Side-chain changes in a nanobody directed at a DUF4160 protein

The target was a DUF4160 domain-containing protein from an Acidobacteriota bacterium.

Target sequence: MPTVLRQAAFDFMVYTHDHLPAHVHIWKGGNELIVNLGDDAASAAVRENNGMSRAEAKRAWQIVVAQRDFLLEEWRSIHGNEEA

Starting nanobody, numbered sequentially along the chain: QVQLVESGGGSVQAGGSLRLSCAASGSRRSRRVMGWFRQAPGKEREGVAALLTIGGSTYYADSVKGRFTVSLDNAKNTVYLQMNSLKPEDTALYYCAASSVYDVEILSEDSYDYWGQGTQVTVSA

The two are predicted to dock like this:
């Protein structure tokens, strides 16, 4: 339901109840990573790691960086433009 | 749910052009990705072109790059496939498809949940 992107067996989710700053929940194998999207791709940063290995968290973070424009547009579509 | 209705198929000679339309229902969140697939007799269905309904990124199979253009009219919830420089090997039943999820294997039929009935394109030598 909240999945907006699927890549490398990760599900990238944006929930309707989430608050700023803009972020994504990444799920694989029952484990979760939360990444803040940041002001630009270089500032995207892990907020919370709930059970992913260091290697998988790095891979998921790299995908967030590469797909940031898409994920941010989905965040804004789901939550509206809250910065105005 | 999403309903998809294709139109615009027909017969044309090689070198000709056709434009396919896919009228779509449902919310944008049910149609994050829309794509065109085709199936020739005796062959597996293959991805032709796709787009993201937000941001507008487009994707094409190598066999159609430079000849086909996929586009979206948001006001009409309609996706188009402009097919130029048509070849006999483009002959197929063309399907519109949609997904609520952007799967990066965007030309794989397994990435799509909703399908139209198809429209026939026939290209004569």
């Amino acid at each position: 339901m909240p999945t907006v992107l699927r890549q490398a067996a990760f599900d990238f989710m944006v929930y309707t109840h989430d608050h700023l700053p803009a972020h994504v929940h990444i799920w694989k194998g029952g484990n979760e990573l939360i990444v803040n999207l940041g002001d630009d791709a270089a500032s995207a940063a892990v907020r919370e790691n709930n059970g992913m290995s260091r290697a998988e968290a790095k891979r998921a973070w790299q995908i967030v960086v590469a797909q940031r424009d898409f994920l941010l547009e989905e965040w804004r579509s789901i939550h509206g433009n809250e910065e105005a | 749910q999403v309903q998809l209705v294709e139109s615009g198929g027909g017969s044309v000679q090689a070198g000709g052009s056709l434009r396919l339309s896919c009228a779509a229902s449902g919310s944008r969140r049910s149609r994050r990705v829309m794509g065109w697939f085709r199936q020739a007799p005796g062959k597996e269905r293959e991805g032709v072109a796709a787009l993201l309904t937000i941001g507008g990124s487009t994707y094409y199979a190598d066999s159609v790059k430079g000849r086909f253009t996929v586009s979206l009219d948001n006001a009409k919830n309609t996706v188009y496939l402009q097919m130029n420089s048509l070849k006999p090997e483009d002959t197929a039943l063309y399907y519109c498809a949609a997904s609520s999820v952007y799967d990066v294997e965007i030309l794989s039929e397994d990435s799509y949940d909703y399908w139209g009935q198809g429209t026939q394109v026939t290209v004569s030598a």

All structures and shifts in binding described here were computed, and none was measured.

1. The first step changed binder arginine 31 to isoleucine, glutamate 105 to threonine and aspartate 110 to glycine, and the result was predicted to bind far more loosely than the starting design, which served as the reference. None of these residues had touched the target steadily, yet the variant could not be placed on it reliably. Direct contacts did not explain the loss.

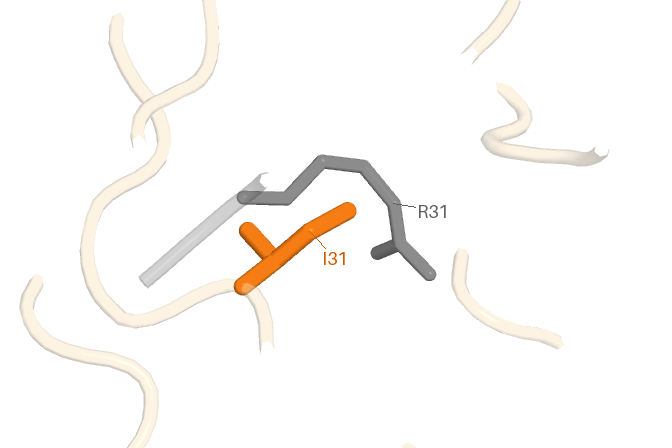
Binder arginine 31 to isoleucine is shown with the old side chain gray and the new one orange; target residues, blue in other close-ups, are too distant to be drawn. Dashes in these pictures mark polar contacts in a single prediction; a bond that most other predictions lack is treated as absent in the text.

2. Changing arginine 29 to lysine, serine 100 to threonine and valine 101 to proline in the reference shifted predicted binding very unfavorably, leaving no dependable complex. Binder Arg29 had rested on target Ile78, Ser100 had grazed target Thr3, and Val101 in CDR3 had covered target Thr3, Leu5 and Arg6. Proline may have distorted CDR3, although its effect was not isolated.

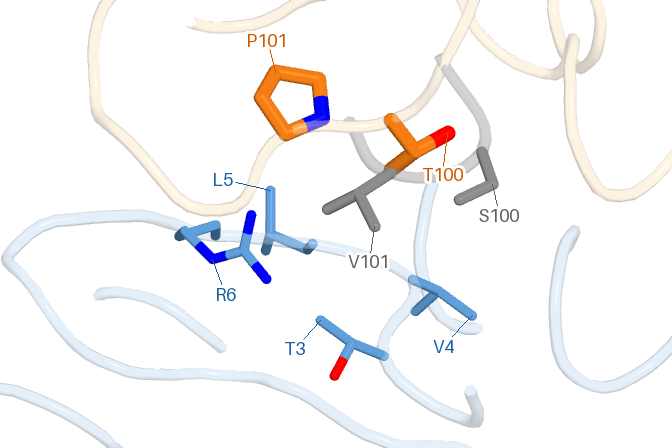
Binder valine 101 to proline and serine 100 to threonine are overlaid on the reference pose beside target Thr3, Val4, Leu5 and Arg6.

3. Against the reference, the variant changing aspartate 103 to serine and valine 104 to alanine was predicted to bind much more weakly. Binder Asp103 had lain against target Arg6, while Val104 had formed a main-chain hydrogen bond with that arginine and touched target Gln7. No trustworthy pose emerged, perhaps because the smaller side chains covered less of this target strand.

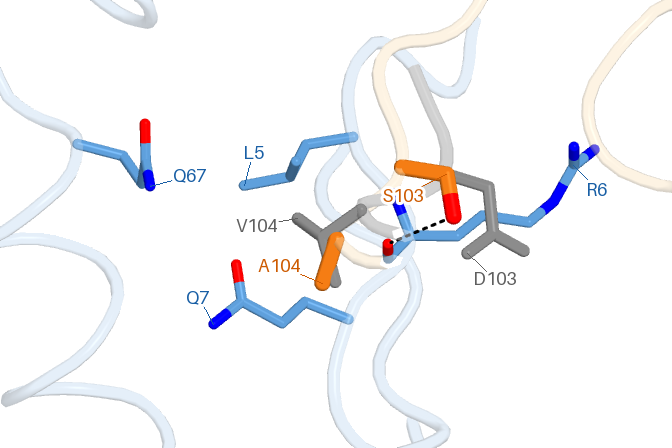
Binder valine 104 to alanine and aspartate 103 to serine appear with target Leu5, Arg6, Gln7 and Gln67.

4. Under evaluation next were serine 100 to lysine and tyrosine 102 to valine, which gave a far looser predicted binder than the reference. Binder Tyr102 had hydrogen-bonded backbone to backbone with target Val4 and Arg6 and leaned on target Leu5 and Phe70. The variant's position was uncertain, but valine was plausibly too short to bridge those hydrophobic strand and helix residues.

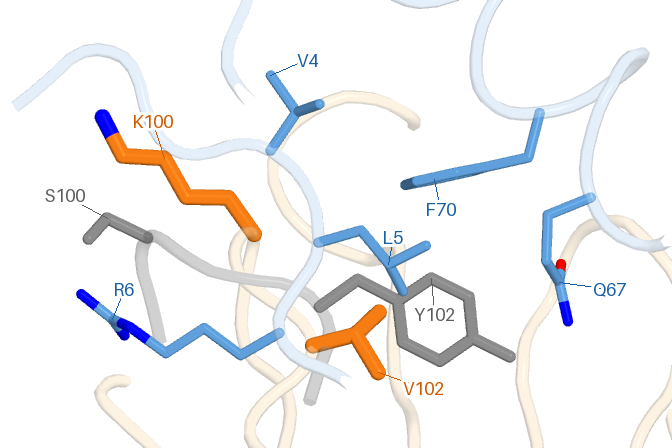
Binder tyrosine 102 to valine and serine 100 to lysine appear with target Val4, Leu5, Arg6 and Phe70.

5. Valine 101 to isoleucine and tyrosine 102 to alanine, when placed in the reference, sharply worsened computed binding, and no convincing complex formed. Isoleucine preserved the hydrophobic character facing target Thr3, Leu5 and Arg6, whereas alanine removed the ring beside target Leu5 and Phe70. Loss of tyrosine, shared with step 4, seemed the likelier cause.

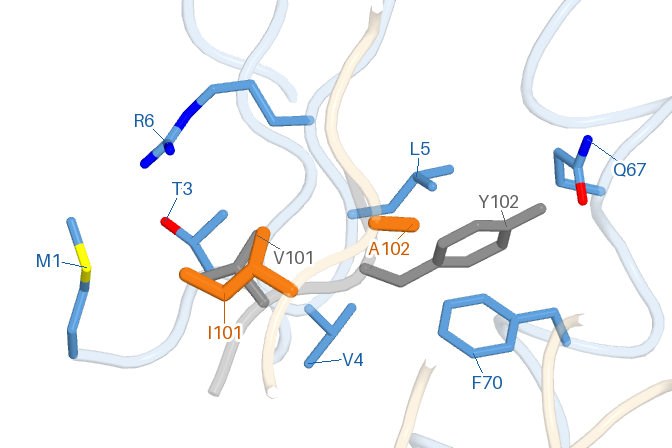
Binder tyrosine 102 to alanine and valine 101 to isoleucine are drawn near target Thr3, Leu5, Arg6 and Phe70.

6. Compared with the reference, the variant changing isoleucine 54 to histidine and valine 104 to serine was expected to bind far more weakly. Binder Ile54 in CDR2 had met the target helix at Glu73, and Val104 had met the target strand at Arg6 and Gln7. More polar replacements may have weakened either patch, but no reliable pose showed which.

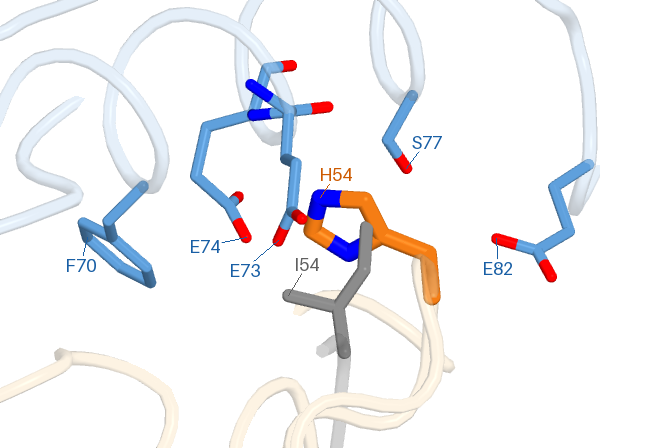
Binder isoleucine 54 to histidine appears with target Phe70, Glu73, Glu74 and Ser77.

7. This step tested isoleucine 54 to alanine, glycine 55 to leucine and serine 99 to alanine, and the resulting nanobody was predicted to bind more tightly than the reference. Where binder Gly55 had only brushed target Glu73, Leu55 lay against target Asp69, Phe70 and Glu73. Binder Ala54 merely grazed target Glu73 and Glu74, and position 99 still made no steady contact. Elsewhere, binder Arg28 lost its salt bridge to target Glu74 and its hydrogen bond to target Ser77, and binder Leu52 eased off target Phe70. Leucine's new nonpolar contact with the helix may have outweighed these losses, though it was not tested alone. All three changes were carried forward as the new reference.

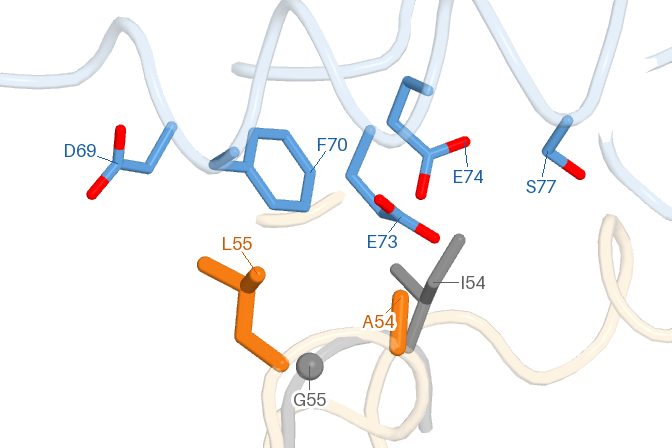
Binder isoleucine 54 to alanine and glycine 55 to leucine appear with target Asp69, Phe70, Glu73 and Glu74.

8. Introducing leucine 52 to valine and serine 100 to glutamate left predicted binding about where it was. Binder Val52 sat against target Phe70, which Leu52 had only skimmed, and binder Ala54 also settled on that ring. Binder Glu100 lost serine's faint contact with target Thr3. The added packing brought no evident net benefit, and neither change was kept.

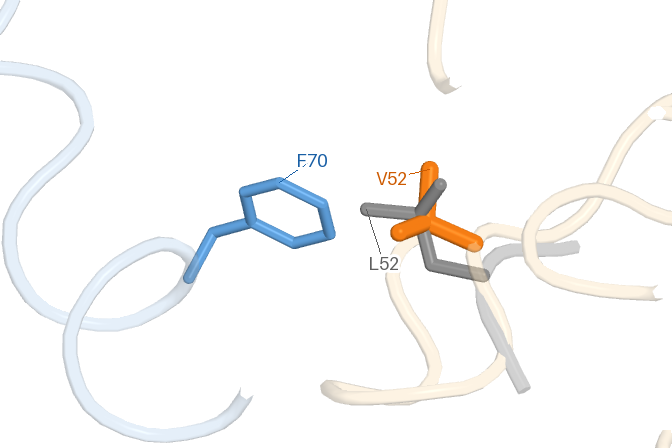
Binder leucine 52 to valine is shown beside target Phe70.

9. Set against the reference, the variant changing arginine 32 to aspartate, leucine 55 to tyrosine and aspartate 103 to asparagine bound far more weakly in the prediction, with no settled pose. Binder Arg32 in CDR1 had touched target Val4 and formed a salt bridge with target Glu74, which aspartate would probably repel. The other changes might also have disturbed contacts with the target's helix and its Arg6.

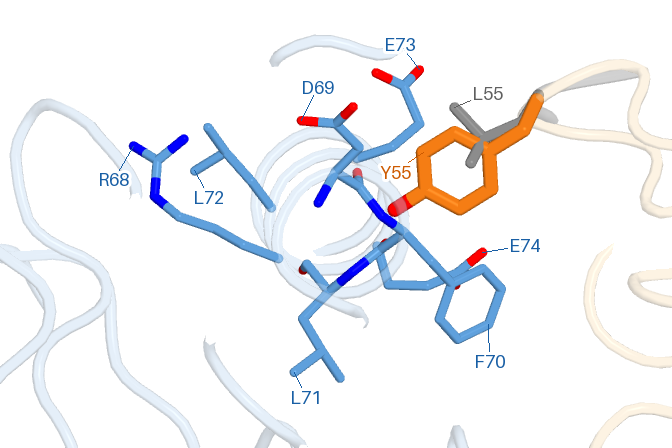
Binder leucine 55 to tyrosine is overlaid on the reference pose near target Asp69, Phe70 and Glu73.

10. The changes examined here were arginine 29 to leucine and leucine 55 to isoleucine, and the modelled binder was much looser than the reference. Binder Arg29 had contacted target Ile78, and Leu55 target Asp69, Phe70 and Glu73; the new contacts could not be established. Both replacements were hydrophobic, suggesting that shape, or arginine's charge near an acidic helix, also mattered.

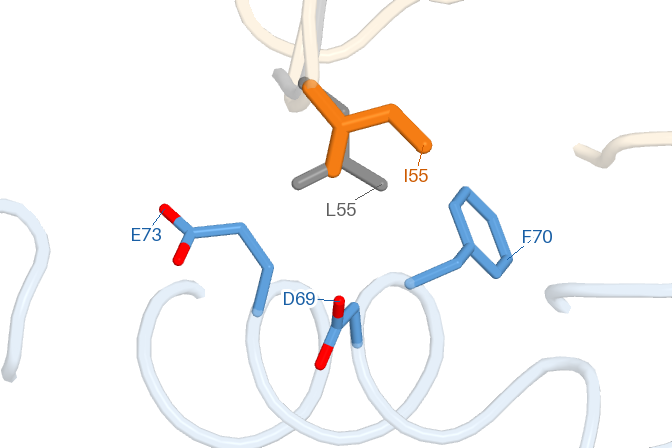
Binder leucine 55 to isoleucine is overlaid on the reference pose with target Asp69, Phe70 and Glu73.

11. Leucine 52 to tryptophan, valine 101 to aspartate and valine 104 to glutamine, built into the reference, greatly weakened predicted binding and left the pose unresolved. Aspartate put a charge where valine had covered target Leu5, probably a costly place to bury one. Tryptophan might also have crowded target Phe70, and glutamine might have fitted poorly beside target Gln7.

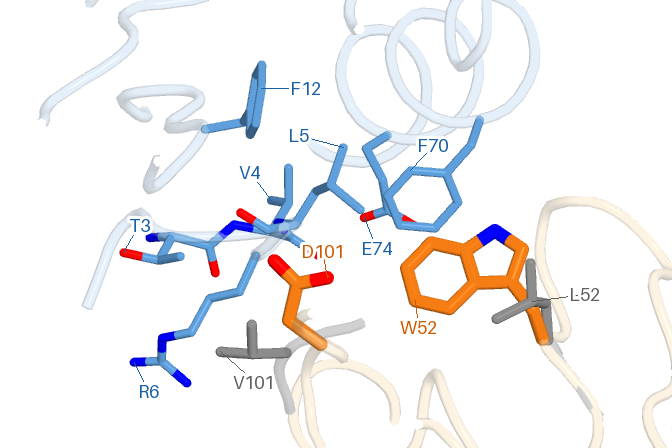
Binder valine 101 to aspartate and leucine 52 to tryptophan are overlaid on the reference pose near target Thr3, Leu5, Arg6 and Phe70.

12. Relative to the reference, the variant changing leucine 55 to asparagine, valine 101 to histidine and tyrosine 102 to asparagine was computed to bind far more weakly. No credible complex was obtained. Polar groups had replaced much of the binder surface covering target Leu5 and Phe70, which probably undermined packing on strand and helix together.

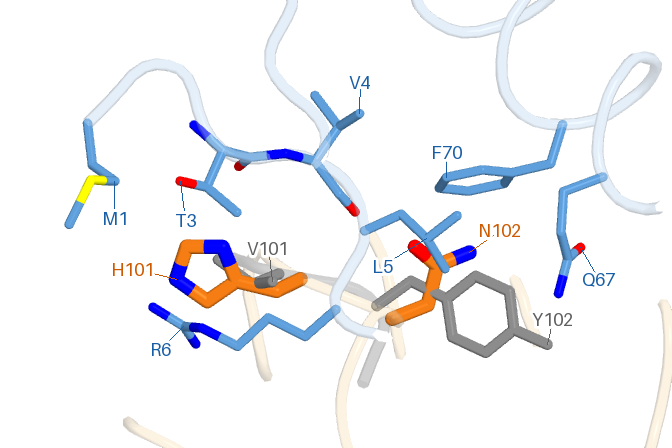
Binder tyrosine 102 to asparagine and valine 101 to histidine are overlaid on the reference pose near target Val4, Leu5, Arg6 and Phe70.

13. This step assessed arginine 29 to proline and leucine 55 to tyrosine, and the product was a far looser predicted binder than the reference. Binder Tyr55 retained leucine's contacts with target Asp69, Phe70 and Glu73, but Pro29 lost the contact with target Ile78, and binder Asp103 no longer rested on target Arg6. Losing Arg29 or constraining CDR1 was a plausible cause, although tyrosine could not be cleared.

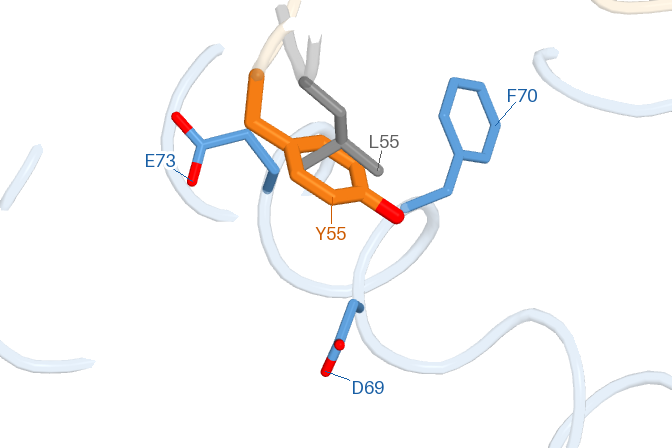
Binder leucine 55 to tyrosine appears with target Asp69, Phe70 and Glu73.

14. Threonine 53 to arginine and valine 104 to proline, when placed in the reference, shifted predicted binding favorably. Binder Pro104, lacking an amide hydrogen, gave up the main-chain bond to target Arg6 but kept contact with target Gln7 and reached target Leu5. Binder Asp103 loosened from target Arg6. Binder Arg53, like threonine, made no steady contact, yet its neighbors Leu52 and Ala54 closed on target Phe70, and Ala54 also on target Glu73. Proline may have stiffened CDR3 in a suitable shape, and arginine may have adjusted CDR2 or complemented the acidic helix from a distance. Their effects were not separated, and both entered the new reference.

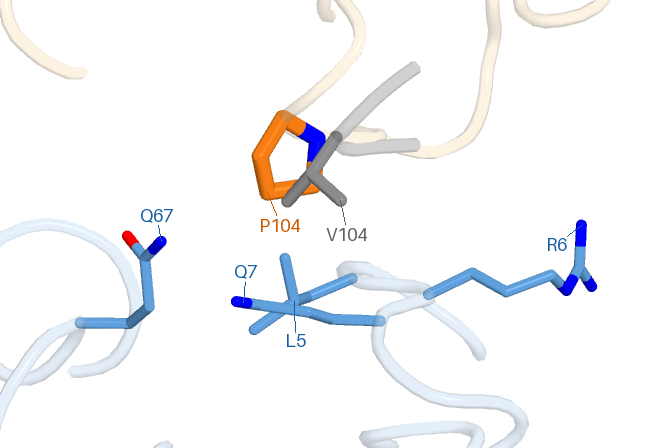
Binder valine 104 to proline appears with target Leu5, Arg6, Gln7 and Gln67.

15. Beside this reference, the variant changing serine 100 to arginine, valine 101 to alanine and proline 104 to alanine was predicted to bind much more weakly. Binder Val101 had covered target Met1, Thr3, Leu5 and Arg6, and Pro104 target Leu5 and Gln7. No reliable placement was found, perhaps because the alanines underfilled these sites or arginine was too bulky where serine had skimmed the target's N-terminus.

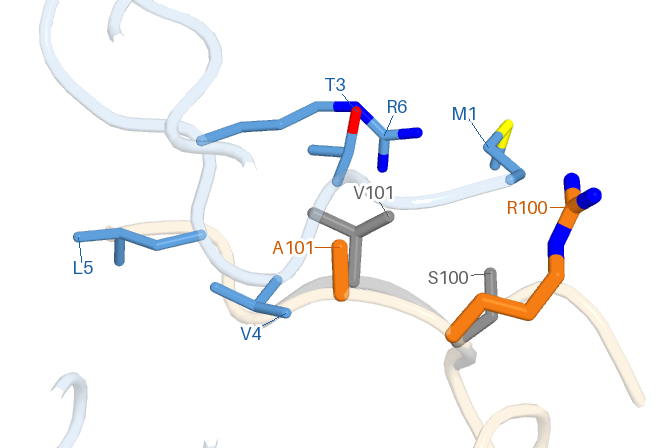
Binder valine 101 to alanine and serine 100 to arginine appear with target Met1, Thr3, Leu5 and Arg6.

16. Under test were arginine 32 to serine and aspartate 103 to asparagine, and the resulting binder was expected to be far looser than the reference. Its pose was uncertain. Binder Arg32 had hydrogen-bonded to the backbone of target Thr3, touched target Val4 and paired with target Glu74, roles that a short, neutral serine could hardly fill. Binder Asp103 had only grazed target Arg6, making arginine the likelier loss, though the same asparagine was also present in step 9.

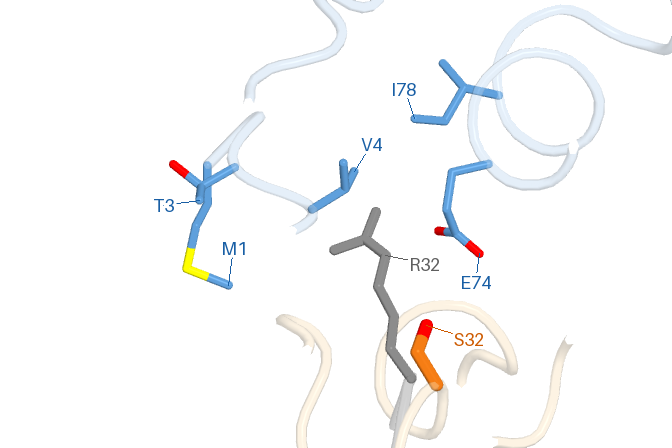
Binder arginine 32 to serine appears with target Thr3, Val4, Glu74 and Ile78.

17. Changing serine 100 to arginine, valine 101 to glutamate and tyrosine 102 to glutamine in the reference moved computed binding steeply downward, and no dependable complex remained. As in step 12, polar side chains replaced those lying on target Leu5 and Phe70, and probably suited that hydrophobic surface poorly. Arginine's share in the loss was unknown.

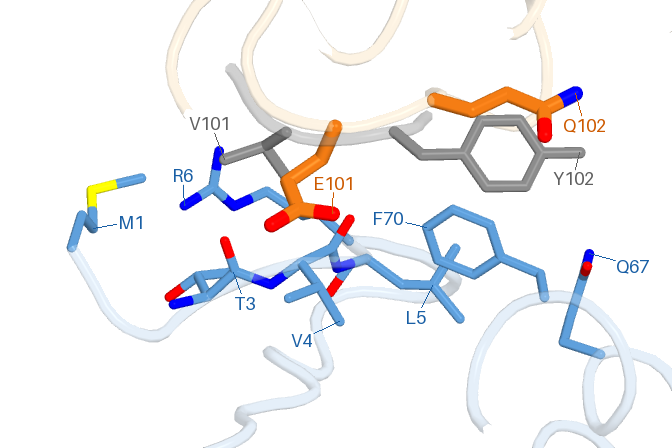
Binder valine 101 to glutamate and tyrosine 102 to glutamine are overlaid on the reference pose near target Thr3, Leu5, Arg6 and Phe70.

The best design was that of step 14, which combined threonine 53 to arginine, isoleucine 54 to alanine, glycine 55 to leucine, serine 99 to alanine and valine 104 to proline. It was predicted to bind far better than the starting nanobody, through a confidently modelled interface.

Final sequence: QVQLVESGGGSVQAGGSLRLSCAASGSRRSRRVMGWFRQAPGKEREGVAALLRALGSTYYADSVKGRFTVSLDNAKNTVYLQMNSLKPEDTALYYCAAASVYDPEILSEDSYDYWGQGTQVTVSA

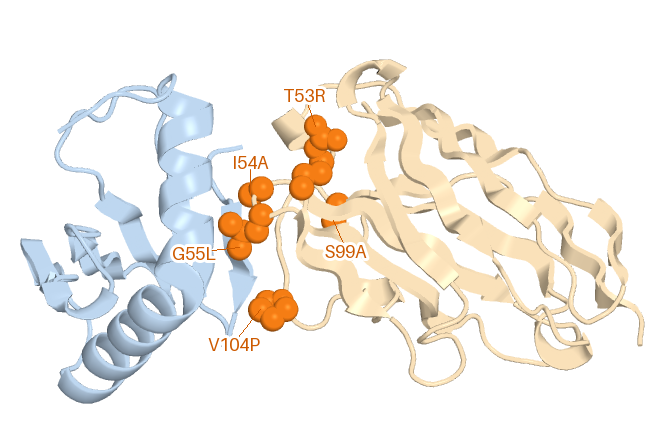
The whole final complex is shown with the target pale blue, the binder pale orange and the side chains that differ from the start as orange spheres.

The predictions favored a binder that covered both the target's N-terminal strand and its helix around Phe70. In CDR3, this meant a compact hydrophobic Val101, an aromatic Tyr102 that paired its backbone with the strand while reaching target Phe70, and Pro104 against target Leu5 and Gln7. In CDR2, it meant an aliphatic residue at 52, a small Ala54 and Leu55 gathered around target Phe70, with Arg53 alongside. In CDR1, it meant long, basic side chains: Arg32 paired with target Glu74 and Arg29 lay on target Ile78, while Arg28's hydrogen bond to target Ser77 appeared more dispensable.

The predictions disfavored variants that put polar or charged residues at binder position 101, removed Tyr102, replaced Arg29, Arg32 or Leu55, or placed alanine, serine or glutamine at 104. Even changes outside the contact surface could be costly. Because every step combined several changes, these preferences applied more firmly to the combinations than to any single side chain.